# Fitting a minibinder to a HicB family antitoxin

A phenylalanine on a β-strand marked one side of the site on this target, a HicB family antitoxin from Gammaproteobacteria. On the other side, a helix presented aliphatic side chains among glutamates. A 71-residue minibinder spanned both, using its first and fourth helices. All structures and binding outcomes here were computed, not measured.

Target sequence: MDIQFPAVFEPQEPSGFFVRFVDIPEAITQGEDRIECEYNGAEVLSLILEEYFETEREIPRPSANVKNAHYIAPDAEIQAALLNRWAKNNLPSNGHVVIAPPPTTKECFTKAGQAMATG

Starting binder: QSSLSKEEIAEALRQSIKYYVRYFKRIGLDKSYEEVLKDMGLTEEDLYEKPPTIIVRKLDSYYREVKRRYQ

A model of the two together, with the target as the first chain:
Amino acid sequence: MDIQFPAVFEPQEPSGFFVRFVDIPEAITQGEDRIECEYNGAEVLSLILEEYFETEREIPRPSANVKNAHYIAPDAEIQAALLNRWAKNNLPSNGHVVIAPPPTTKECFTKAGQAMATG
Amino acid sequence: QSSLSKEEIAEALRQSIKYYVRYFKRIGLDKSYEEVLKDMGLTEEDLYEKPPTIIVRKLDSYYREVKRRYQ
């Protein structure tokens, strides 16, 4: 499926949500409703992950099954970079292995085309 | 999780703003972290004293204006 990171949407006074990513503390934003939170979340996540790449920081893997979290994918270019980074790090010494899916289309390796929330 | 300390939140906000500053420079706005913080009407102490949502709303507004002008 898509590479997605869990975000928590915390209600705020007088309205709206504080949005923070469980695995990436610097990825912080806000939104007035779920749709805006997801949109702004994807944008900030992509920006922060790009800077992680620029500064050669380790990229944490998304925490699985975080309760009450919204799973949000970064930009397709960032997802492709993550796949390359993690495939390289996890590739068996004996050569190529089928990377456990994103299973639906080849665009999952290069671009997040279809988000399918799991979790 | 909701267990982050005030210090952890302030550090996350500081690093978030620094990452935005890096991005701004790449798209053409050559300002330092201190200059961006000042432009937002914030001080370093505000990262600890103000509600995080206030900081984030100011940063979001600044970011969108920069993006509009430089993109």
């Amino acid at each position: 499926m898509d590479i997605q990171f869990p975000a928590v949407f915390e209600p705020q006074e007088p309205s709206g949500f504080f949005v923070r990513f469980v695995d990436i503390p610097e990825a912080i934003t806000q939104g007035e409703d779920r749709i805006e939170c997801e949109y702004n979340g994807a944008e900030v996540l992509s920006l922060i992950l790009e800077e992680y790449f620029e500064t050669e920081r380790e990229i944490p893997r998304p925490s699985a099954n975080v309760k009450n979290a919204h799973y949000i994918a970064p930009d397709a270019e960032i997802q492709a970079a993550l796949l390359n980074r993690w495939a390289k790090n996890n590739l068996p010494s004996n050569g190529h292995v089928v990377i456990a899916p994103p299973p639906t289309t080849k665009e999952c390796f290069t671009k997040a085309g279809q988000a399918m929330a799991t979790g | 999780q909701s267990s982050l300390s005030k210090e952890e939140i302030a550090e996350a906000l500081r690093q978030s703003i620094k990452y935005y500053v890096r991005y701004f420079k790449r798209i053409g706005l050559d300002k330092s972290y201190e200059e961006v913080l000042k432009d937002m009407g914030l001080t370093e102490e505000d990262l600890y004293e103000k509600p995080p949502t206030i900081i984030v709303r100011k940063l979001d507004s600044y970011y969108r204006e920069v993006k509009r002008r430089y993109q």

Below, target residues are identified as such, and all others belong to the binder.

## Trial 1: tyrosine 19 to histidine, threonine 53 to alanine

The binder bearing His19 and Ala53 was predicted to hold the target less well than the starting design. In the first helix, Tyr19 had packed against target Glu26, Ile48, Glu51 and Tyr52 and hydrogen-bonded to target Arg57. Histidine bonded to target Glu51 and met Leu47, but no longer reached Glu26, Tyr52 or Arg57. In the fourth helix, Ala53 lost target Phe18. Either shortening could have been responsible.

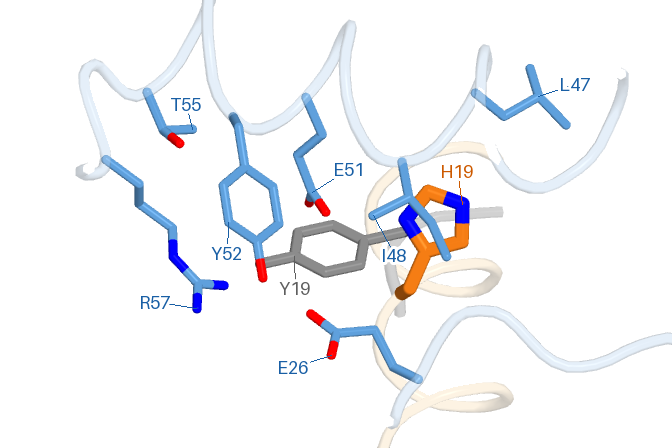
Tyrosine 19 to histidine near target Ile48, Glu51 and Tyr52, with the old side chain gray, the new one orange and target residues blue. Dashes in these pictures mark polar contacts in a single prediction; the description keeps to bonds found in a majority of the models.

## Trial 2: tyrosine 19 to methionine

Given Met19, the binder was expected to bind better, and it became the running best. Methionine kept tyrosine's packing partners while giving up the hydrogen bond to target Arg57. A flexible, nonpolar chain perhaps fitted between target Ile48 and Tyr52 more comfortably than a rigid ring.

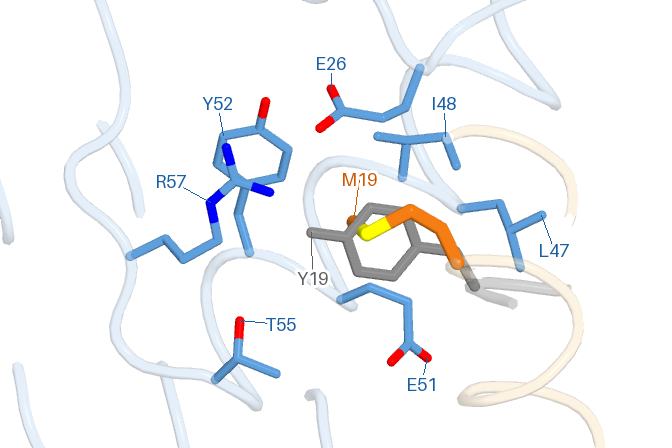
Tyrosine 19 to methionine among target Glu26, Ile48, Glu51 and Tyr52.

## Trial 3: serine 3 to aspartate, arginine 26 to glutamine, proline 52 to valine

Following these mutations, the complex showed severely impaired predicted binding. Arg26, in the first helix, had formed salt bridges with target Glu50 and Glu51, whereas neutral Gln26 found no steady partner. Asp3 lost a marginal contact, and Val52 still lay against target Phe18. The missing charge was a plausible cause, though not an isolated one.

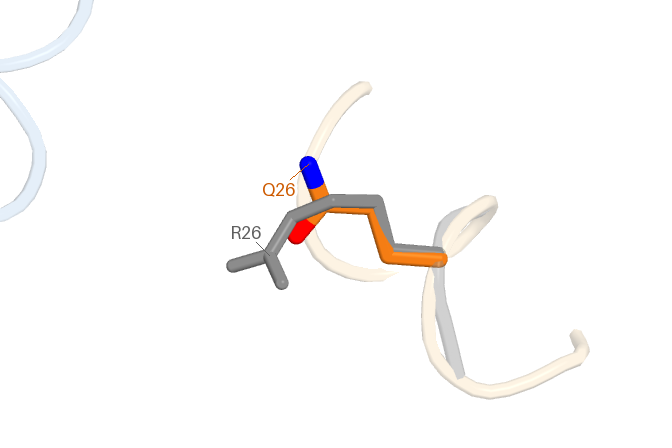
Arginine 26 to glutamine, with the old binder overlaid on the new pose and no target residue near enough to draw.

## Trial 4: glutamine 1 to tryptophan

The binder bearing Trp1 was predicted to bind far worse than the running best. The terminal residue traded a backbone hydrogen bond to target Arg20 for packing on target Glu10, Phe18 and Arg20. Meanwhile Leu4 left target Arg20 and Leu13 left target Ile28, suggesting that the bulky indole disrupted existing packing.

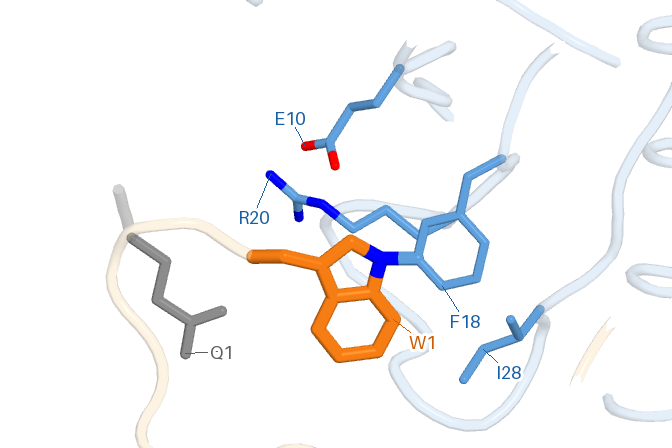
Glutamine 1 to tryptophan beside target Glu10, Phe18 and Arg20, with the old binder overlaid on the new pose.

## Trial 5: valine 56 to isoleucine

Given Ile56, the binder was expected to bind worse. Valine, in the fourth helix, had rested on the target's strands at Phe18, Ile28, Thr29 and Gln30. Isoleucine lost target Ile28 despite being larger, so its shape was probably the difficulty.

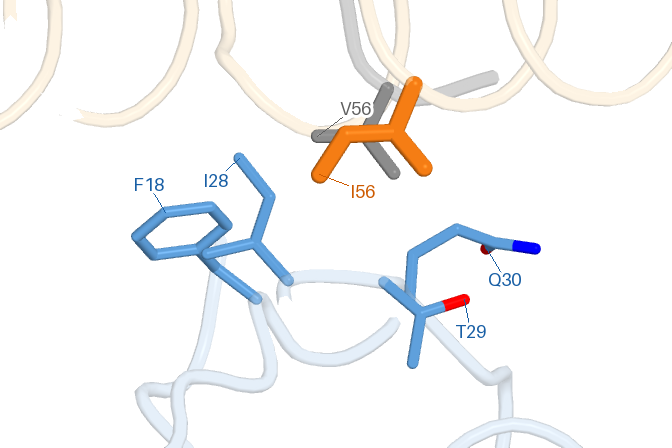
Valine 56 to isoleucine against target Phe18, Ile28, Thr29 and Gln30.

## Trial 6: tyrosine 20 to isoleucine, proline 52 to serine, arginine 64 to asparagine

Following these mutations, modelled binding weakened and the pose shifted. Ile20 lost tyrosine's packing on target Val44 and Leu47, Asn64 lost the salt bridge to target Glu43, and Ser16 came away from target Glu26. New hydrogen bonds, including one from Ser52 to target Gln12, apparently did not compensate.

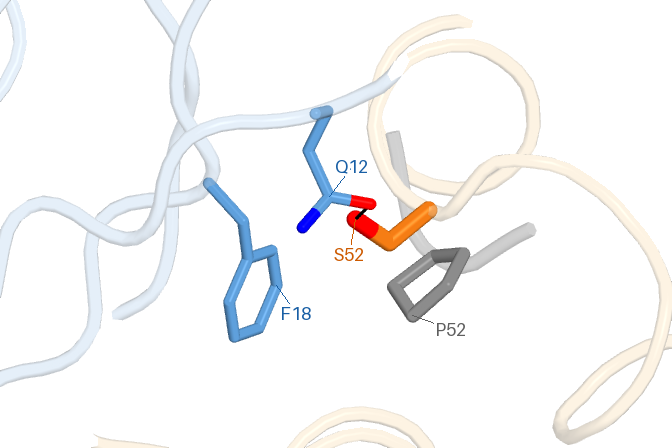
Proline 52 to serine beside target Gln12 and Phe18.

## Trial 7: arginine 26 to tryptophan

The binder bearing Trp26 was predicted to hold the target much less well. The salt bridges to target Glu50 and Glu51 vanished, as did packing on Glu54, and the indole only grazed the target's tail around Thr104. This lone mutation supported the inference that the acidic patch needed a positive partner.

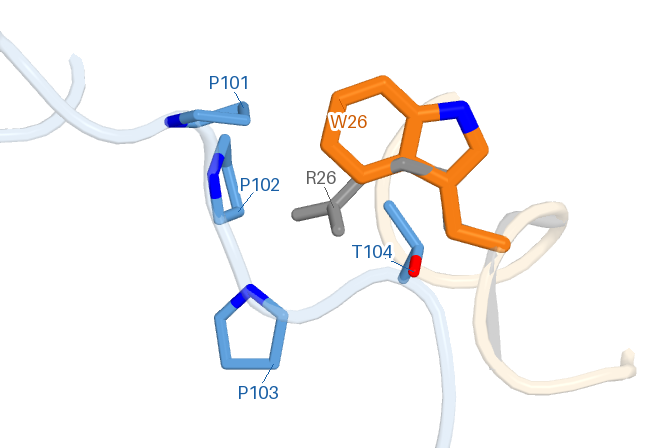
Arginine 26 to tryptophan near target Pro103 and Thr104, with the old binder overlaid on the new pose.

## Trial 8: tyrosine 20 to leucine, arginine 22 to asparagine

Given Leu20 and Asn22, the binder was expected to bind far worse. Leucine did not hold target Val44 or Leu47, and asparagine scarcely reached target Glu51, where arginine had packed. The pose moved, separating Tyr23 from target Leu47 and breaking Arg26's bridge to target Glu50. Hydrophobicity alone seemed insufficient at position 20.

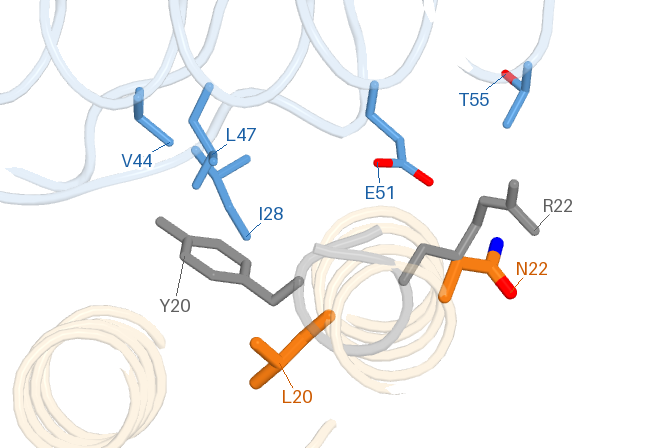
Tyrosine 20 to leucine and arginine 22 to asparagine near target Val44, Leu47 and Glu51.

## Trial 9: serine 3 to aspartate, methionine 19 to lysine, arginine 26 to histidine

Following these mutations, predicted binding fell sharply. Lys19 formed salt bridges with target Glu26 and Glu51, but lost Tyr52 and brought its positive charge close to target Arg57. Neither Asp3 nor His26 made steady contact. Repulsion and the loss of Arg26 may both have contributed.

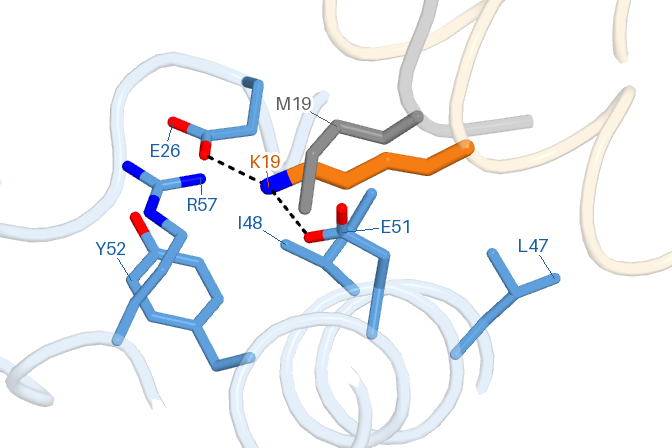
Methionine 19 to lysine among target Glu26, Glu51, Tyr52 and Arg57.

## Trial 10: serine 2 to aspartate, glutamine 15 to histidine

The binder bearing Asp2 and His15 was predicted to bind about as well as the running best, which was retained. Both positions had been marginal. Asp2 gained a backbone hydrogen bond to target Arg20 and His15 packed on target Glu26, but these additions apparently mattered little.

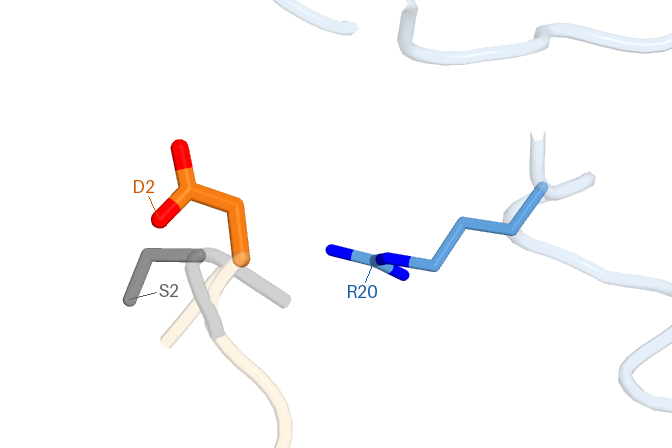
Serine 2 to aspartate beside target Arg20, with the old binder overlaid on the new pose.

## Trial 11: serine 3 to valine, arginine 57 to aspartate, arginine 64 to histidine

Given these mutations, the binder was expected to bind much worse. The fourth helix lost the salt bridges from Arg57 to target Glu32 and from Arg64 to target Glu43. Asp57 hydrogen-bonded to target Gln30, while Val3 and His64 had no steady partners. Removing so much positive charge probably suited this acidic surface poorly.

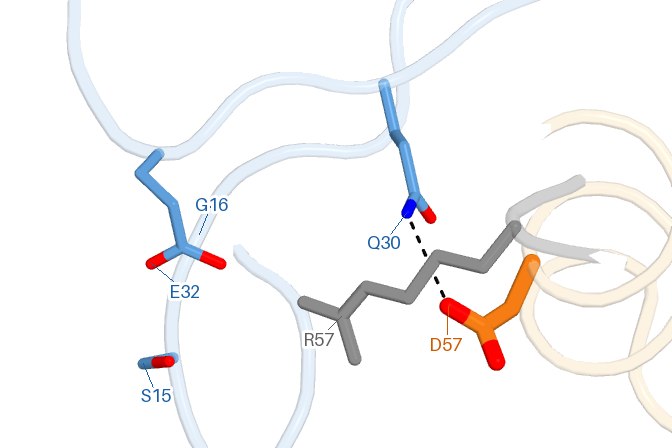
Arginine 57 to aspartate near target Gln30 and Glu32.

## Trial 12: threonine 53 to alanine, arginine 57 to histidine, tyrosine 63 to lysine

Following these mutations, computed binding was greatly impaired. Ala53 still touched target Gln12, but His57 lost target Glu32. Lys63 packed on target Leu47 in place of tyrosine's hydrogen bond and packing with target Glu43, and Arg64's bridge to that glutamate also broke. No single mutation could be blamed.

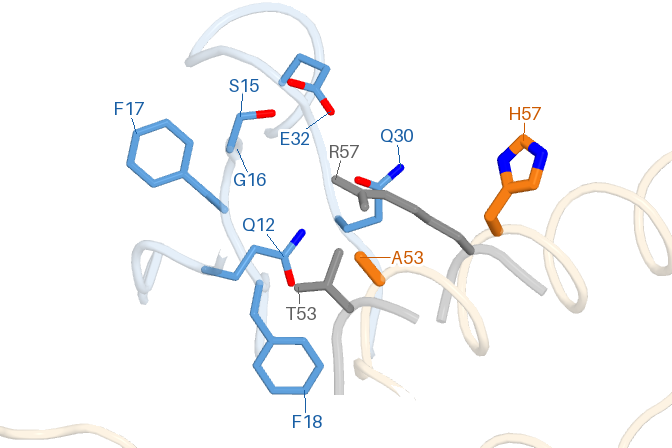
Threonine 53 to alanine and arginine 57 to histidine near target Gln12, Phe18, Gln30 and Glu32.

## Trial 13: alanine 12 to tyrosine, leucine 13 to phenylalanine, tyrosine 20 to phenylalanine

The binder bearing Tyr12, Phe13 and Phe20 was predicted to bind far worse than the running best. The rings at 12 and 13 both packed on target Phe18 and Ile28. Further along, however, Phe20 made no steady contact, Tyr23 left target Leu47, and Arg26 lost its bridge to target Glu50. Added bulk may have levered the first helix away.

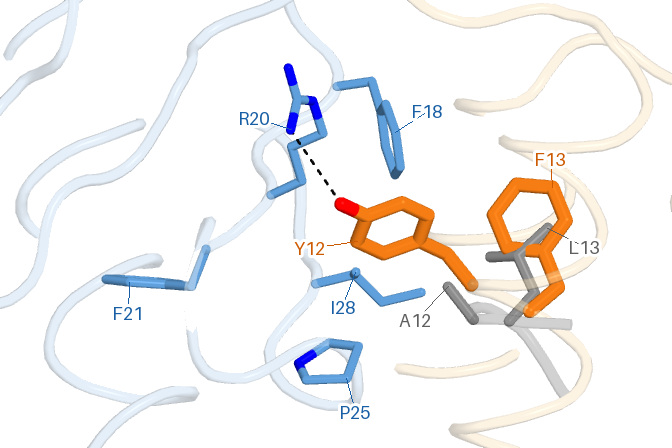
Alanine 12 to tyrosine and leucine 13 to phenylalanine against target Phe18, Arg20, Pro25 and Ile28.

## Trial 14: tyrosine 20 to histidine, aspartate 60 to asparagine

Given His20 and Asn60, the binder was expected to bind better, and both were carried forward. Histidine kept target Leu47, though not Val44. Asp60 had only brushed target Gln30, whereas Asn60 hydrogen-bonded to target Thr29 and removed a negative charge facing an acidic protein. Either mutation could have supplied the gain.

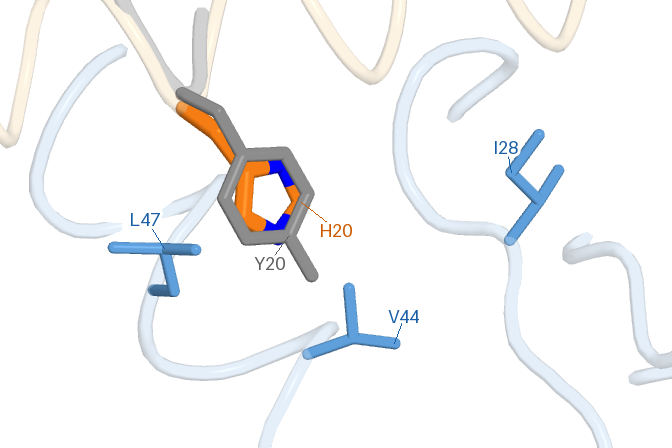
Tyrosine 20 to histidine near target Val44 and Leu47.

## Trial 15: histidine 20 to serine

Following the change to Ser20, predicted binding dropped steeply. Serine hardly reached target Leu47, against which histidine had packed. Together with the earlier variants, this suggested a preference for a ring bearing a polar group.

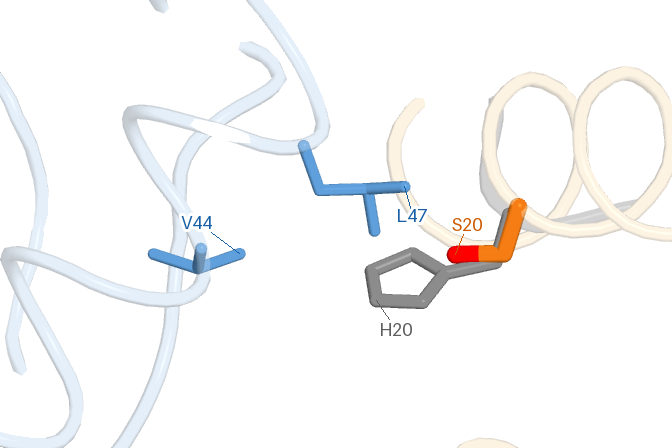
Histidine 20 to serine near target Val44 and Leu47.

## Trial 16: serine 3 to proline, tyrosine 23 to lysine

The binder bearing Pro3 and Lys23 was predicted to hold the target better and became the running best. Tyr23 had packed on target Leu47 and Glu51. Lysine kept Leu47 and added a salt bridge to target Glu50, pairing a hydrocarbon stem with a charged tip. Pro3 only skimmed target Glu10 and Arg20, making lysine the likelier, though unproven, contributor.

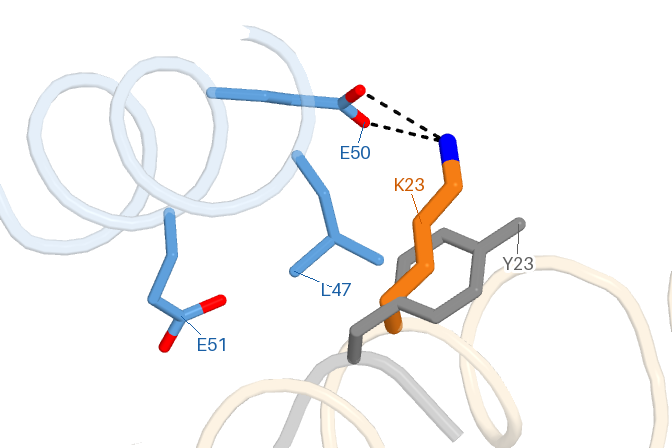
Tyrosine 23 to lysine beside target Leu47, Glu50 and Glu51.

## Trial 17: arginine 22 to glycine, valine 56 to leucine, arginine 57 to histidine

Given these mutations, the binder was expected to bind better, and all were kept. Leu56 regained target Phe18, which valine had by then lost, while holding target Ile28, Thr29 and Gln30. Gly22 gave up a salt bridge to target Glu51. His57 still packed on target Gln30 but lost the hydrogen bond to it and the bridge to Glu32. Leucine's fit may have outweighed these losses, but the contacts did not fully explain the gain.

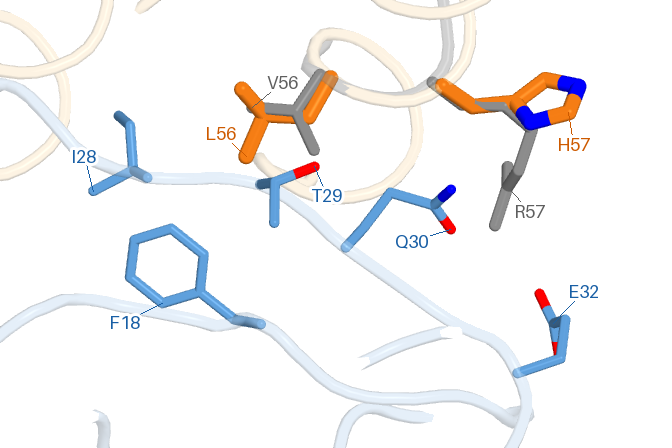
Valine 56 to leucine and arginine 57 to histidine against target Phe18, Ile28, Gln30 and Glu32.

## What the target wanted from a binder

The last design was the best overall, with a confidently modelled interface and far better predicted binding than the start.

Final binder: QSPLSKEEIAEALRQSIKMHVGKFKRIGLDKSYEEVLKDMGLTEEDLYEKPPTIILHKLNSYYREVKRRYQ

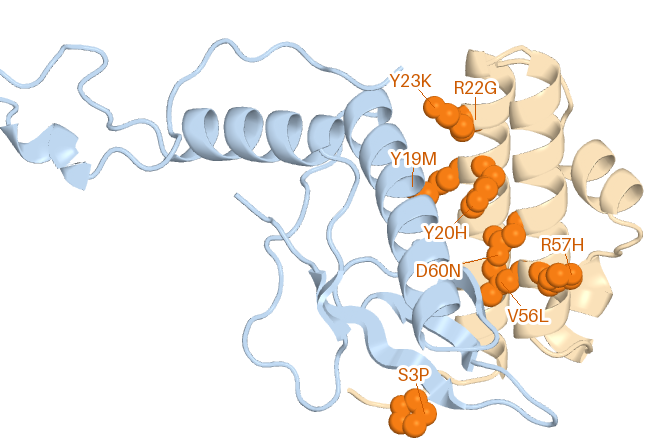
The final complex, with the target pale blue, the binder pale orange and side chains differing from the start as orange spheres.

Along the target's helix, the predictions favored flexible, nonpolar methionine at binder position 19, against target Ile48 and Tyr52, and a polar ring at 20, against target Leu47. They favored long, positive side chains at 23 and especially 26, facing target Glu50 and Glu51. Near target Glu43, the best design retained Tyr63, Arg64 and Lys67.

On the target's strands, the favored design placed Leu13 on target Ile28, Leu56 across target Phe18 and Ile28, and neutral Asn60 at target Thr29, although the last two arrived with other mutations. The arginines at 22 and 57 were dispensable in that setting.

The predictions argued against removing Arg26, placing a small or aliphatic residue at 20, using isoleucine at 56, or crowding target Phe18 with large rings from positions 1, 12 and 13. New contacts were generally a poor bargain when established ones were lost to make them.